A binder for this site on an archaeal YopX domain-containing protein had to cover a surface where the isoleucines of β-strands lie among acidic and basic side chains. Burying nonpolar groups is favorable, but burying a charge without a partner is costly, and here the two kinds of residue sit side by side.

Target sequence: MNQRETKYRAWDRIRKKMYYSAKFEFIIYSTMWFVRDRISKDILLDIGSGILMQYVGSKDKNKVEIYGGDIVENKEWGKGIVIWDEIGFDIESIKWKRRSLSDWDLPDFLKKGEVIGDIYKNKDLLKNGK

Starting nanobody (VHH): QVQLQESGGGLVQAGGSLRLSCAASERSSSIKKTGWFRQAPGREREFLAQISLRFGITYYAESVKDRTTISRDNAKNTVYLEMNNLNADDTGIYFCAALRRYRGFLASDYNYWGQGTQVTVSS

Structure prediction before any mutation:
Amino acid sequence: MNQRETKYRAWDRIRKKMYYSAKFEFIIYSTMWFVRDRISKDILLDIGSGILMQYVGSKDKNKVEIYGGDIVENKEWGKGIVIWDEIGFDIESIKWKRRSLSDWDLPDFLKKGEVIGDIYKNKDLLKNGK
Amino acid sequence: QVQLQESGGGLVQAGGSLRLSCAASERSSSIKKTGWFRQAPGREREFLAQISLRFGITYYAESVKDRTTISRDNAKNTVYLEMNNLNADDTGIYFCAALRRYRGFLASDYNYWGQGTQVTVSS
């Protein structure tokens, strides 16, 4: 397995916009972070106004990079939220087609799944149709 | 360590409703979900519902989903279970439990348990 590439994105709570580290500068220290424009060097958002998310090191079935906060739908397992735990990435269920997703099924859930949105832009996807 | 206390149990008439509360002794970011279970005499503990404390996402056992509502009030560190149209088969001890993982469903997945509250449905 190749080393996981370090990538980030950040959600701007005020402007309702997502910034990716592929297009913007992310400056991350132990106690702070901010995002700035690569050309103008203007600070666009920081820890006070935004939410930082990390690339999980996996892509979905359509080769879309998966980040914390993404909502992934998988035909075999159902729908879940990719979240960052203190010990690593995990999945919170929105609606499972099976009883539970094990630690051993997590890579398959992601790799064979599809990113359908995220918890900031697509809050309607959190409903499970009770 | 977090302690859970159920309240709201007791004697209920058939066709009536129950509203149970599960109060946590303190807020803990390590608790991801709260679930409700029940145990009838001579039977194994049965899952009823769970709720994600951060996201509010609910999950219900198929057998009770049409008459059951789980909800939370994070300001009060309290989770509620409401169940309507009760019958004798709903008699049992009702337990709340806390889950420290985002994934989990079975009673064995849950880390902390309340003492339980008796619900008795009379005709």
């Amino acid at each position: 397995m190749n080393q996981r590439e370090t990538k980030y994105r950040a959600w701007d709570r005020i402007r309702k916009k997502m910034y990716y580290s592929a297009k913007f500068e992310f400056i991350i220290y132990s106690t702070m972070w901010f995002v700035r424009d690569r050309i103008s060097k203007d600070i666009l958002l920081d820890i006070g106004s935004g939410i930082l998310m990390q690339y999980v090191g996996s892509k979905d079935k359509n080769k879309v990079e998966i980040y914390g906060g993404d909502i992934v739908e998988n035909k075999e397992w159902g729908k879940g939220i990719v979240i960052w735990d203190e010990i690593g990435f995990d999945i919170e269920s929105i609606k499972w087609k099976r009883r539970s997703l094990s630690d051993w099924d997590l890579p398959d859930f992601l790799k064979k799944g599809e990113v359908i949105g995220d918890i900031y832009k697509n809050k309607d996807l959190l409903k499970n149709g009770k | 360590q977090v302690q859970l206390q159920e309240s709201g149990g007791g004697l209920v008439q058939a066709g009536g409703s129950l509203r149970l509360s599960c109060a946590a002794s303190e807020r803990s970011s390590s608790i991801k979900k709260t679930g409700w279970f029940r145990q009838a005499p001579g039977r194994e503990r049965e899952f009823l519902a769970q709720i994600s404390l951060r996201f509010g996402i609910t999950y219900y056992a198929e057998s009770v989903k049409d008459r059951t509502t789980i909800s939370r009030d994070n300001a009060k560190n309290t989770v509620y279970l409401e169940m309507n149209n009760l019958n004798a088969d709903d008699t049992g001890i009702y337990f709340c439990a806390a889950l420290r993982r985002y994934r989990g469903f079975l009673a064995s997945d849950y880390n902390y348990w309340g003492q339980g509250t008796q619900v008795t449905v009379s005709s």

Residues are numbered sequentially along each chain, not by an antibody scheme. All structures, and all gains or losses in binding, were computed rather than measured. Each step edited the baseline, the best design up to that point.

Step 1, F55H, was predicted to destabilize the complex greatly. In the binder's CDR2, F55 had lain against target I81, I83, E92 and I119, whereas the variant could not be placed reliably. The smaller, more polar histidine ring probably made a poor cover for the isoleucines.

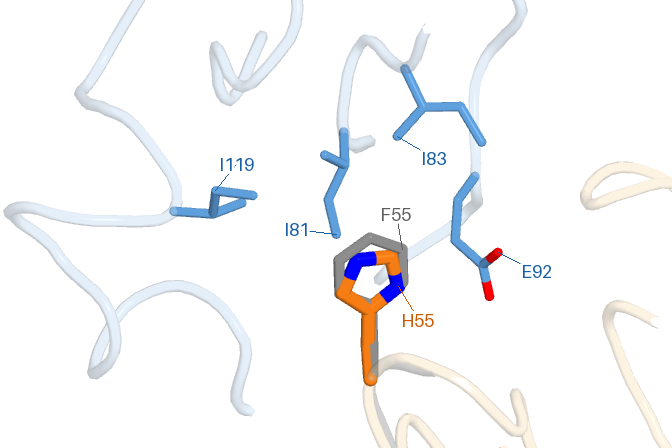
F55H overlaid on the baseline pose, with the old side chain gray, the new one orange, and target I81, I83, E92 and I119 blue. Here and below, any dashes link polar atoms that lie close in one sampled model; the text goes by what most predictions agree on, which may be fewer bonds.

Step 2, K33H in CDR1, gave a better predicted binder, which became the baseline. The lysine had formed a salt bridge with target E92, and histidine made a hydrogen bond to it instead. A compact ring may satisfy this carboxylate with less crowding and less loss of flexibility than a long, charged chain.

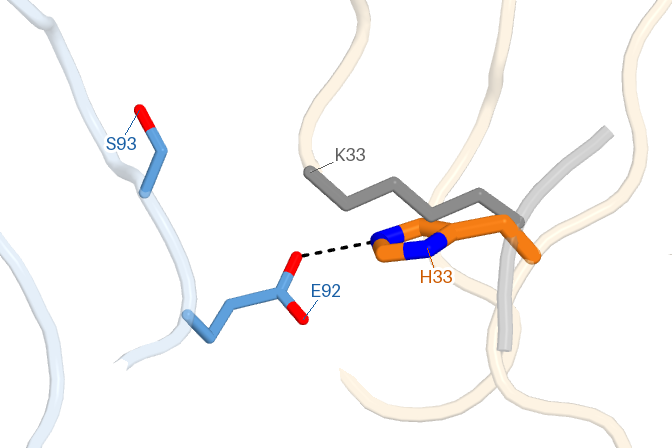
K33H beside target E92 and S93.

In step 3, R54K left predicted binding essentially unchanged. The CDR2 arginine's hydrogen bond to target Y120 disappeared and lysine found no lasting partner, while binder R103 gained contact with target L101. The lost bond seemed dispensable, but with no advantage to the edit, R54 stayed.

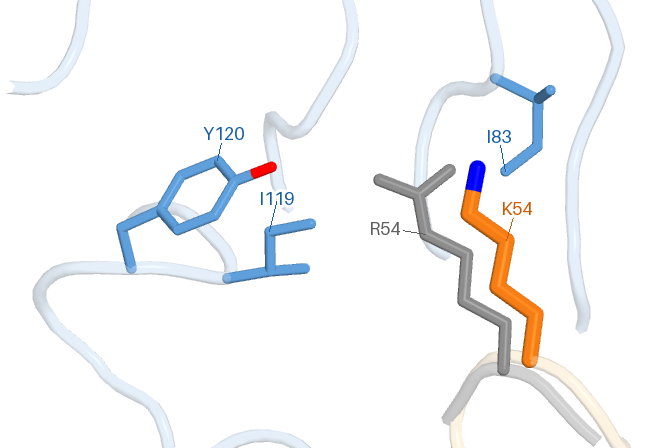
R54K with target I83, I119 and Y120.

Y59L, in step 4, also made little predicted difference and was not kept. The CDR2 tyrosine had rested on target S93 and hydrogen-bonded to it and to the backbone of W96. Leucine held no steady contact, suggesting that tyrosine's interactions brought little net benefit.

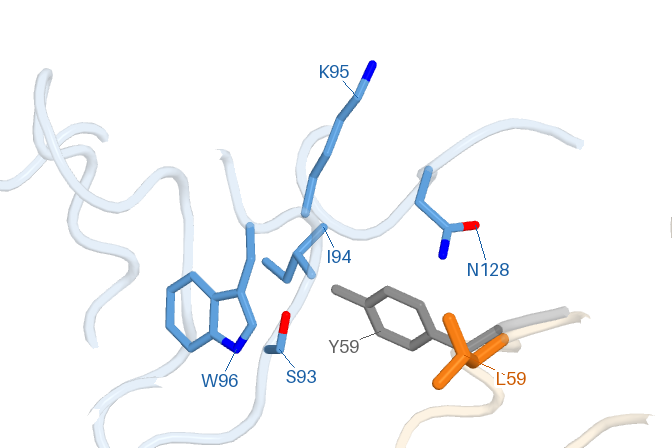
Y59L with target S93, I94, K95, W96 and N128.

Step 5, Y102R, produced a far poorer predicted binder. Y102 of CDR3 had lain across target I83, D90 and E92, and with arginine no dependable binding mode emerged. Although the acids might seem to invite a positive charge, the position apparently needed a surface to pack against them and the isoleucine.

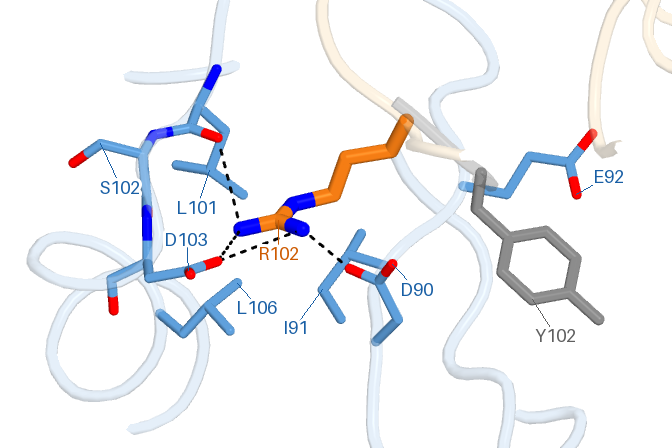
Y102R with target D90, I91, E92, L101, S102, D103 and L106.

A large predicted destabilization followed I57K in step 6. The CDR2 isoleucine had packed against target I94, and the variant's placement was uncertain. Lysine probably brought an unwelcome charge to a hydrophobic contact.

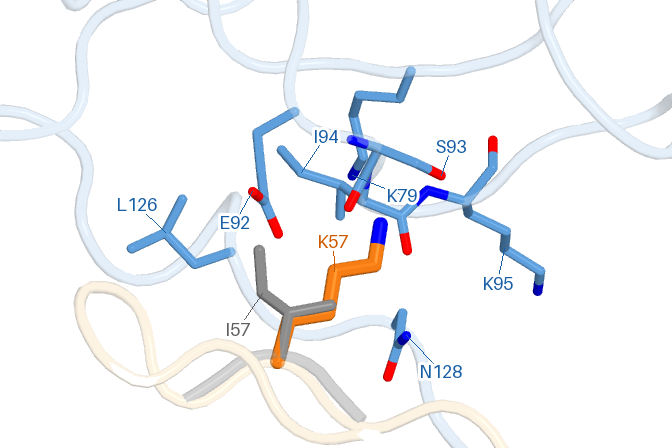
I57K overlaid on the baseline pose, near target K79, E92, S93, I94, K95, L126 and N128.

In step 7, F55P was predicted to destabilize the complex severely, leaving no credible pose. Proline could hardly span target I81, I83, E92 and I119 as the phenyl ring had, and its constrained backbone may also have distorted CDR2.

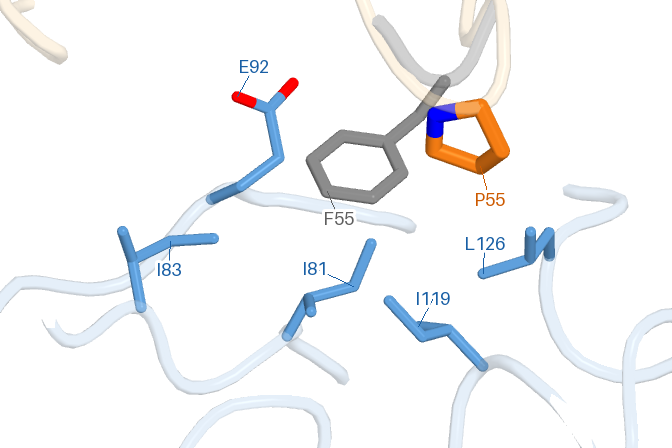
F55P overlaid on the baseline pose, near target I81, I83, E92, I119 and L126.

Step 8, Y102M, gave a poorer predicted binder. Methionine preserved tyrosine's contacts with target I83, D90 and E92, reached D85 and I91, and made backbone hydrogen bonds with S93. Elsewhere, binder K32 gained a salt bridge to target D85, while binder R103 moved toward target W104 and lost L101, D103 and L106. The new contacts did not compensate, perhaps because a flexible chain fits here less well than a flat ring.

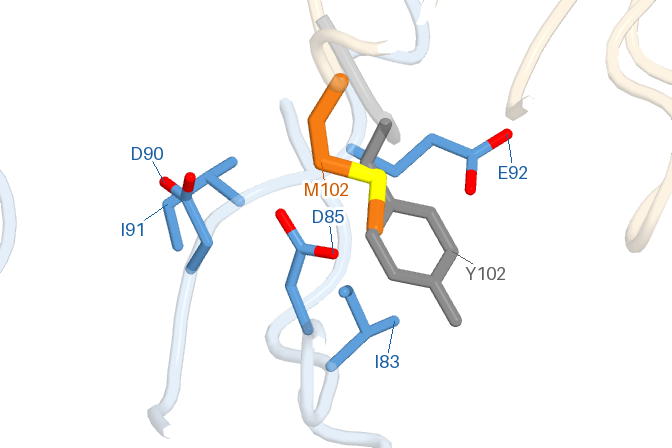
Y102M with target I83, D85, D90, I91 and E92.

With I57Y, step 9 yielded a much poorer predicted binder. Isoleucine's contact with target I94 gave way to a complex that could not be modelled with confidence. Taken with the lysine result, this suggested room for a compact aliphatic group but not for a longer, polar-tipped one.

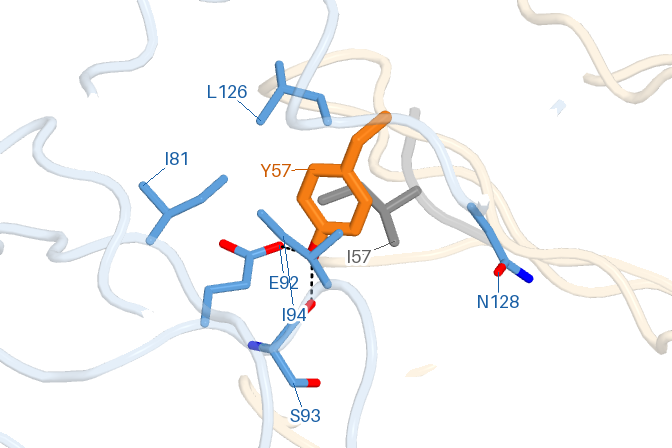
I57Y with target I81, E92, S93, I94, L126 and N128.

Step 10, Y59N, was predicted to stabilize the complex greatly and joined H33 in the baseline. Asparagine exchanged tyrosine's contacts with target S93 and W96 for hydrogen bonds to the I94 backbone and to N128. Binder I57 also reached target L126, and binder Y102 bonded to target D85. Binder R103 gained a bond to the target's I91 backbone while releasing L101, D103 and L106. Since leucine had brought no gain, the benefit probably came from the amide's hydrogen bonding rather than from removal of the ring alone.

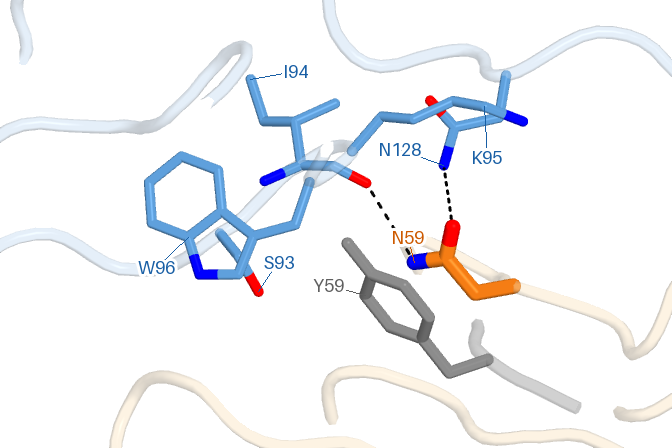
Y59N with target S93, I94, K95, W96 and N128.

F105L, in step 11, was predicted to destabilize the complex. The CDR3 phenylalanine had packed against target W96 and R99, which leucine only grazed. Binder R103 shifted from target W104 back toward L101 and D103, and binder N59 lost its bond to target I94. An aromatic face probably suits tryptophan and arginine neighbors better than a short, branched chain does.

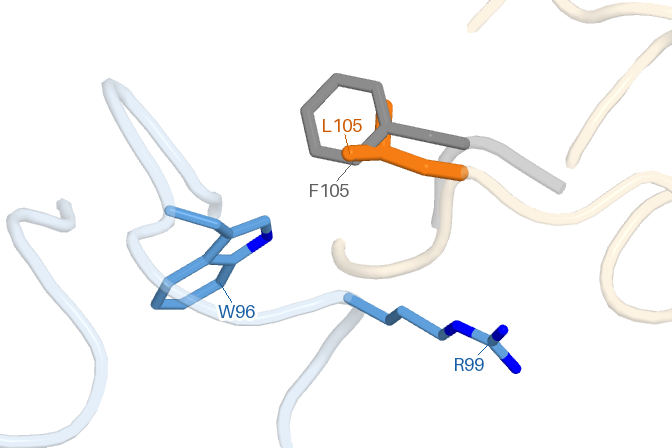
F105L with target W96 and R99.

In step 12, H33R made a far poorer predicted binder. Histidine had hydrogen-bonded to and packed against target E92. Arginine formed a salt bridge there and bonded to target S93, though binder K65 lost touch with target K130. These contacts did not explain so large a loss, but both long cations tried here fared worse than histidine, consistent with limited space.

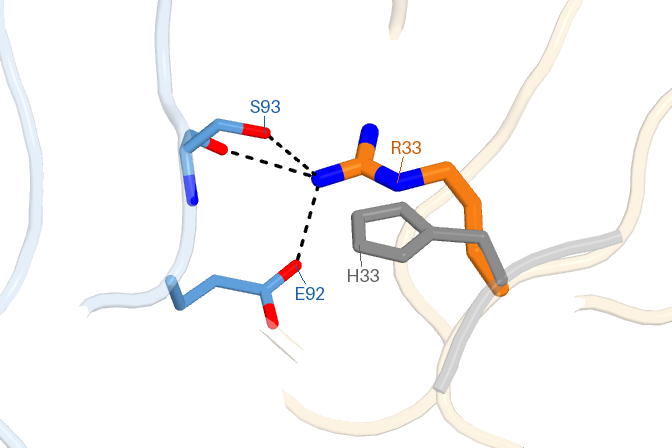
H33R beside target E92 and S93.

Step 13, N59D, sharply destabilized the modelled complex. Aspartate formed a salt bridge with target K95 but lost asparagine's bonds to the I94 backbone and N128. The two side chains are nearly the same shape, so the likely causes were the added charge and the loss of the amide's hydrogen-bond donor.

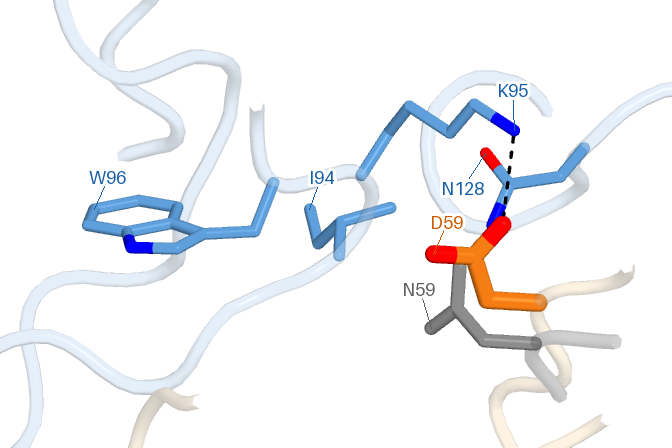
N59D with target I94, K95, W96 and N128.

The result of step 14, R54E, was a poorer predicted binder. By now arginine only brushed target I83, and glutamate made no persistent contact. Binder R101 and R103 gained salt bridges to target D103, but binder H33, N59 and R103 lost contacts with target E92, I94 and I91, respectively. Because lysine had been tolerated, the charge reversal may have acted at a distance, repelled by the target's acidic residues.

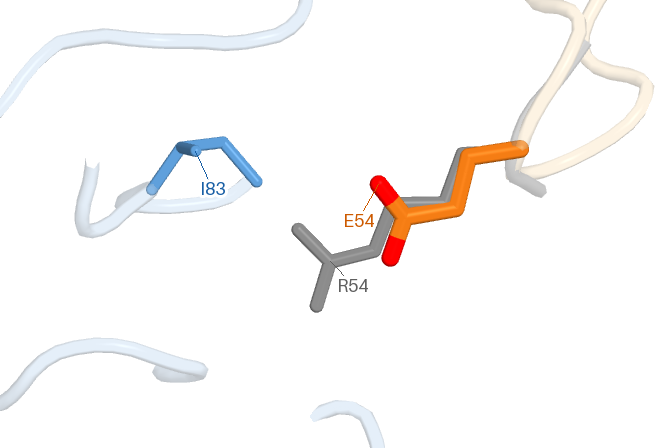
R54E near target I83.

Step 15, F55N, was predicted to destabilize the complex heavily. Phenylalanine had covered target I81, I83 and E92, and the variant had no trustworthy pose. Like histidine and proline, asparagine presumably offered too little nonpolar surface for this patch.

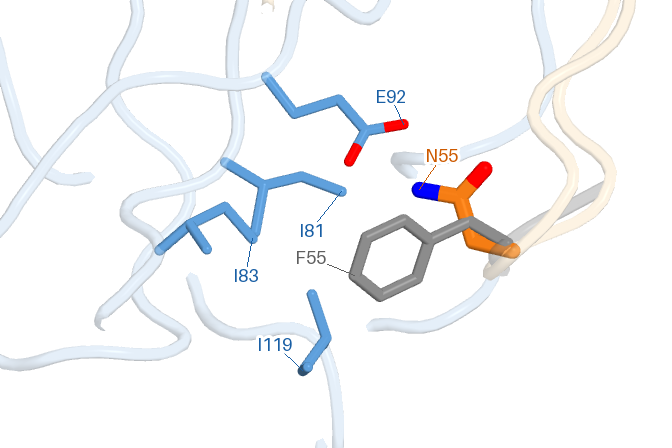
F55N overlaid on the baseline pose, near target I81, I83, E92 and I119.

In step 16, G104V gave a much poorer predicted binder. The CDR3 glycine had scarcely met target L101. With valine, the backbone at this position bonded to target S93, while neighboring R103 lost its bond to the target's I91 backbone. Glycine may have allowed a loop shape that a β-branched residue could not adopt.

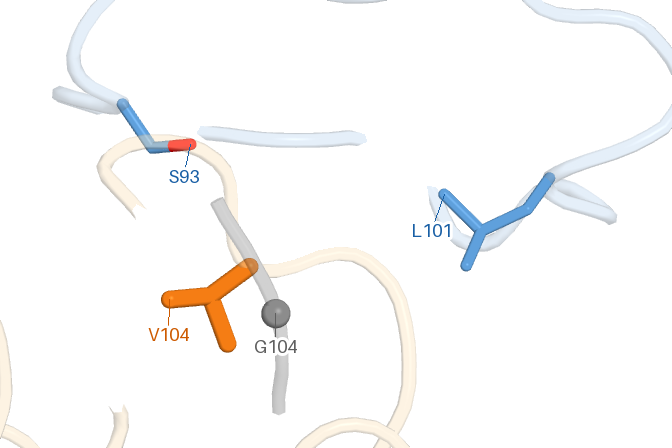
G104V with target S93 and L101.

For S52I, in step 17, the prediction was a strongly destabilized complex. The CDR2 serine had hydrogen-bonded to target E92, whereas isoleucine merely pressed against it. Binder H33, K65 and F105 also lost their packing against target E92, K130 and R99, respectively. A bulky nonpolar group probably deprived the carboxylate of a partner and displaced the surrounding residues.

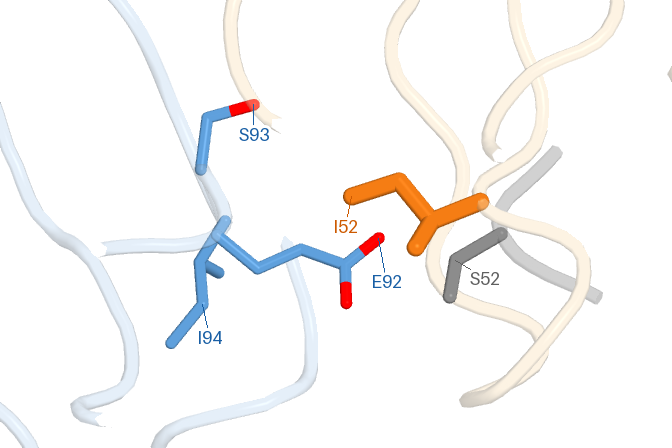
S52I with target E92, S93 and I94.

The best design carried K33H and Y59N. It was a far better predicted binder than the starting nanobody, although its modelled interface was only moderately certain.

Final sequence: QVQLQESGGGLVQAGGSLRLSCAASERSSSIKHTGWFRQAPGREREFLAQISLRFGITNYAESVKDRTTISRDNAKNTVYLEMNNLNADDTGIYFCAALRRYRGFLASDYNYWGQGTQVTVSS

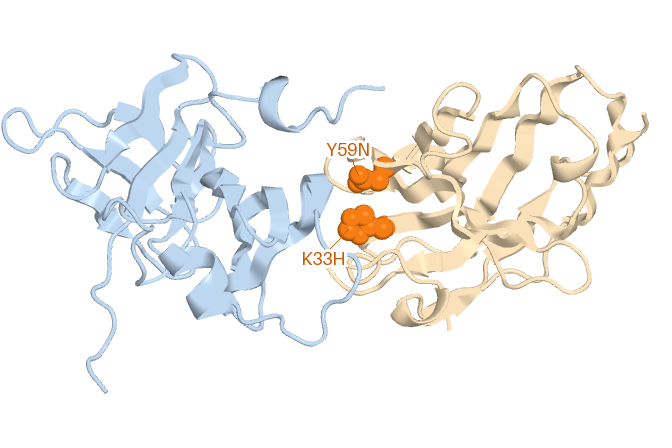
The final complex, with the target pale blue, the binder pale orange and the side chains that differ from the start as orange spheres.

Against this target, the predictions favored compact hydrogen-bonding side chains at the polar positions: binder H33 and S52 for target E92, and the neutral amide of binder N59 for the target's I94 backbone and N128. They favored aromatic rings at binder F55 over target I81 and I83, at Y102 across target I83, D90 and E92, and at F105 against target W96 and R99. The aliphatic I57 suited target I94 and L126, and glycine was preferred to valine at binder position 104. Binder R103's salt bridge to target D90 and the framework contacts with target K130 completed the interface, but were not tested by direct edits.

The predictions disfavored replacing those rings, putting longer polar groups at binder position 57, crowding target E92 from positions 33 or 52, and placing acids at 54 or 59. A new salt bridge was not enough to improve predicted binding, and the fit of each side chain to its surroundings appeared to matter more.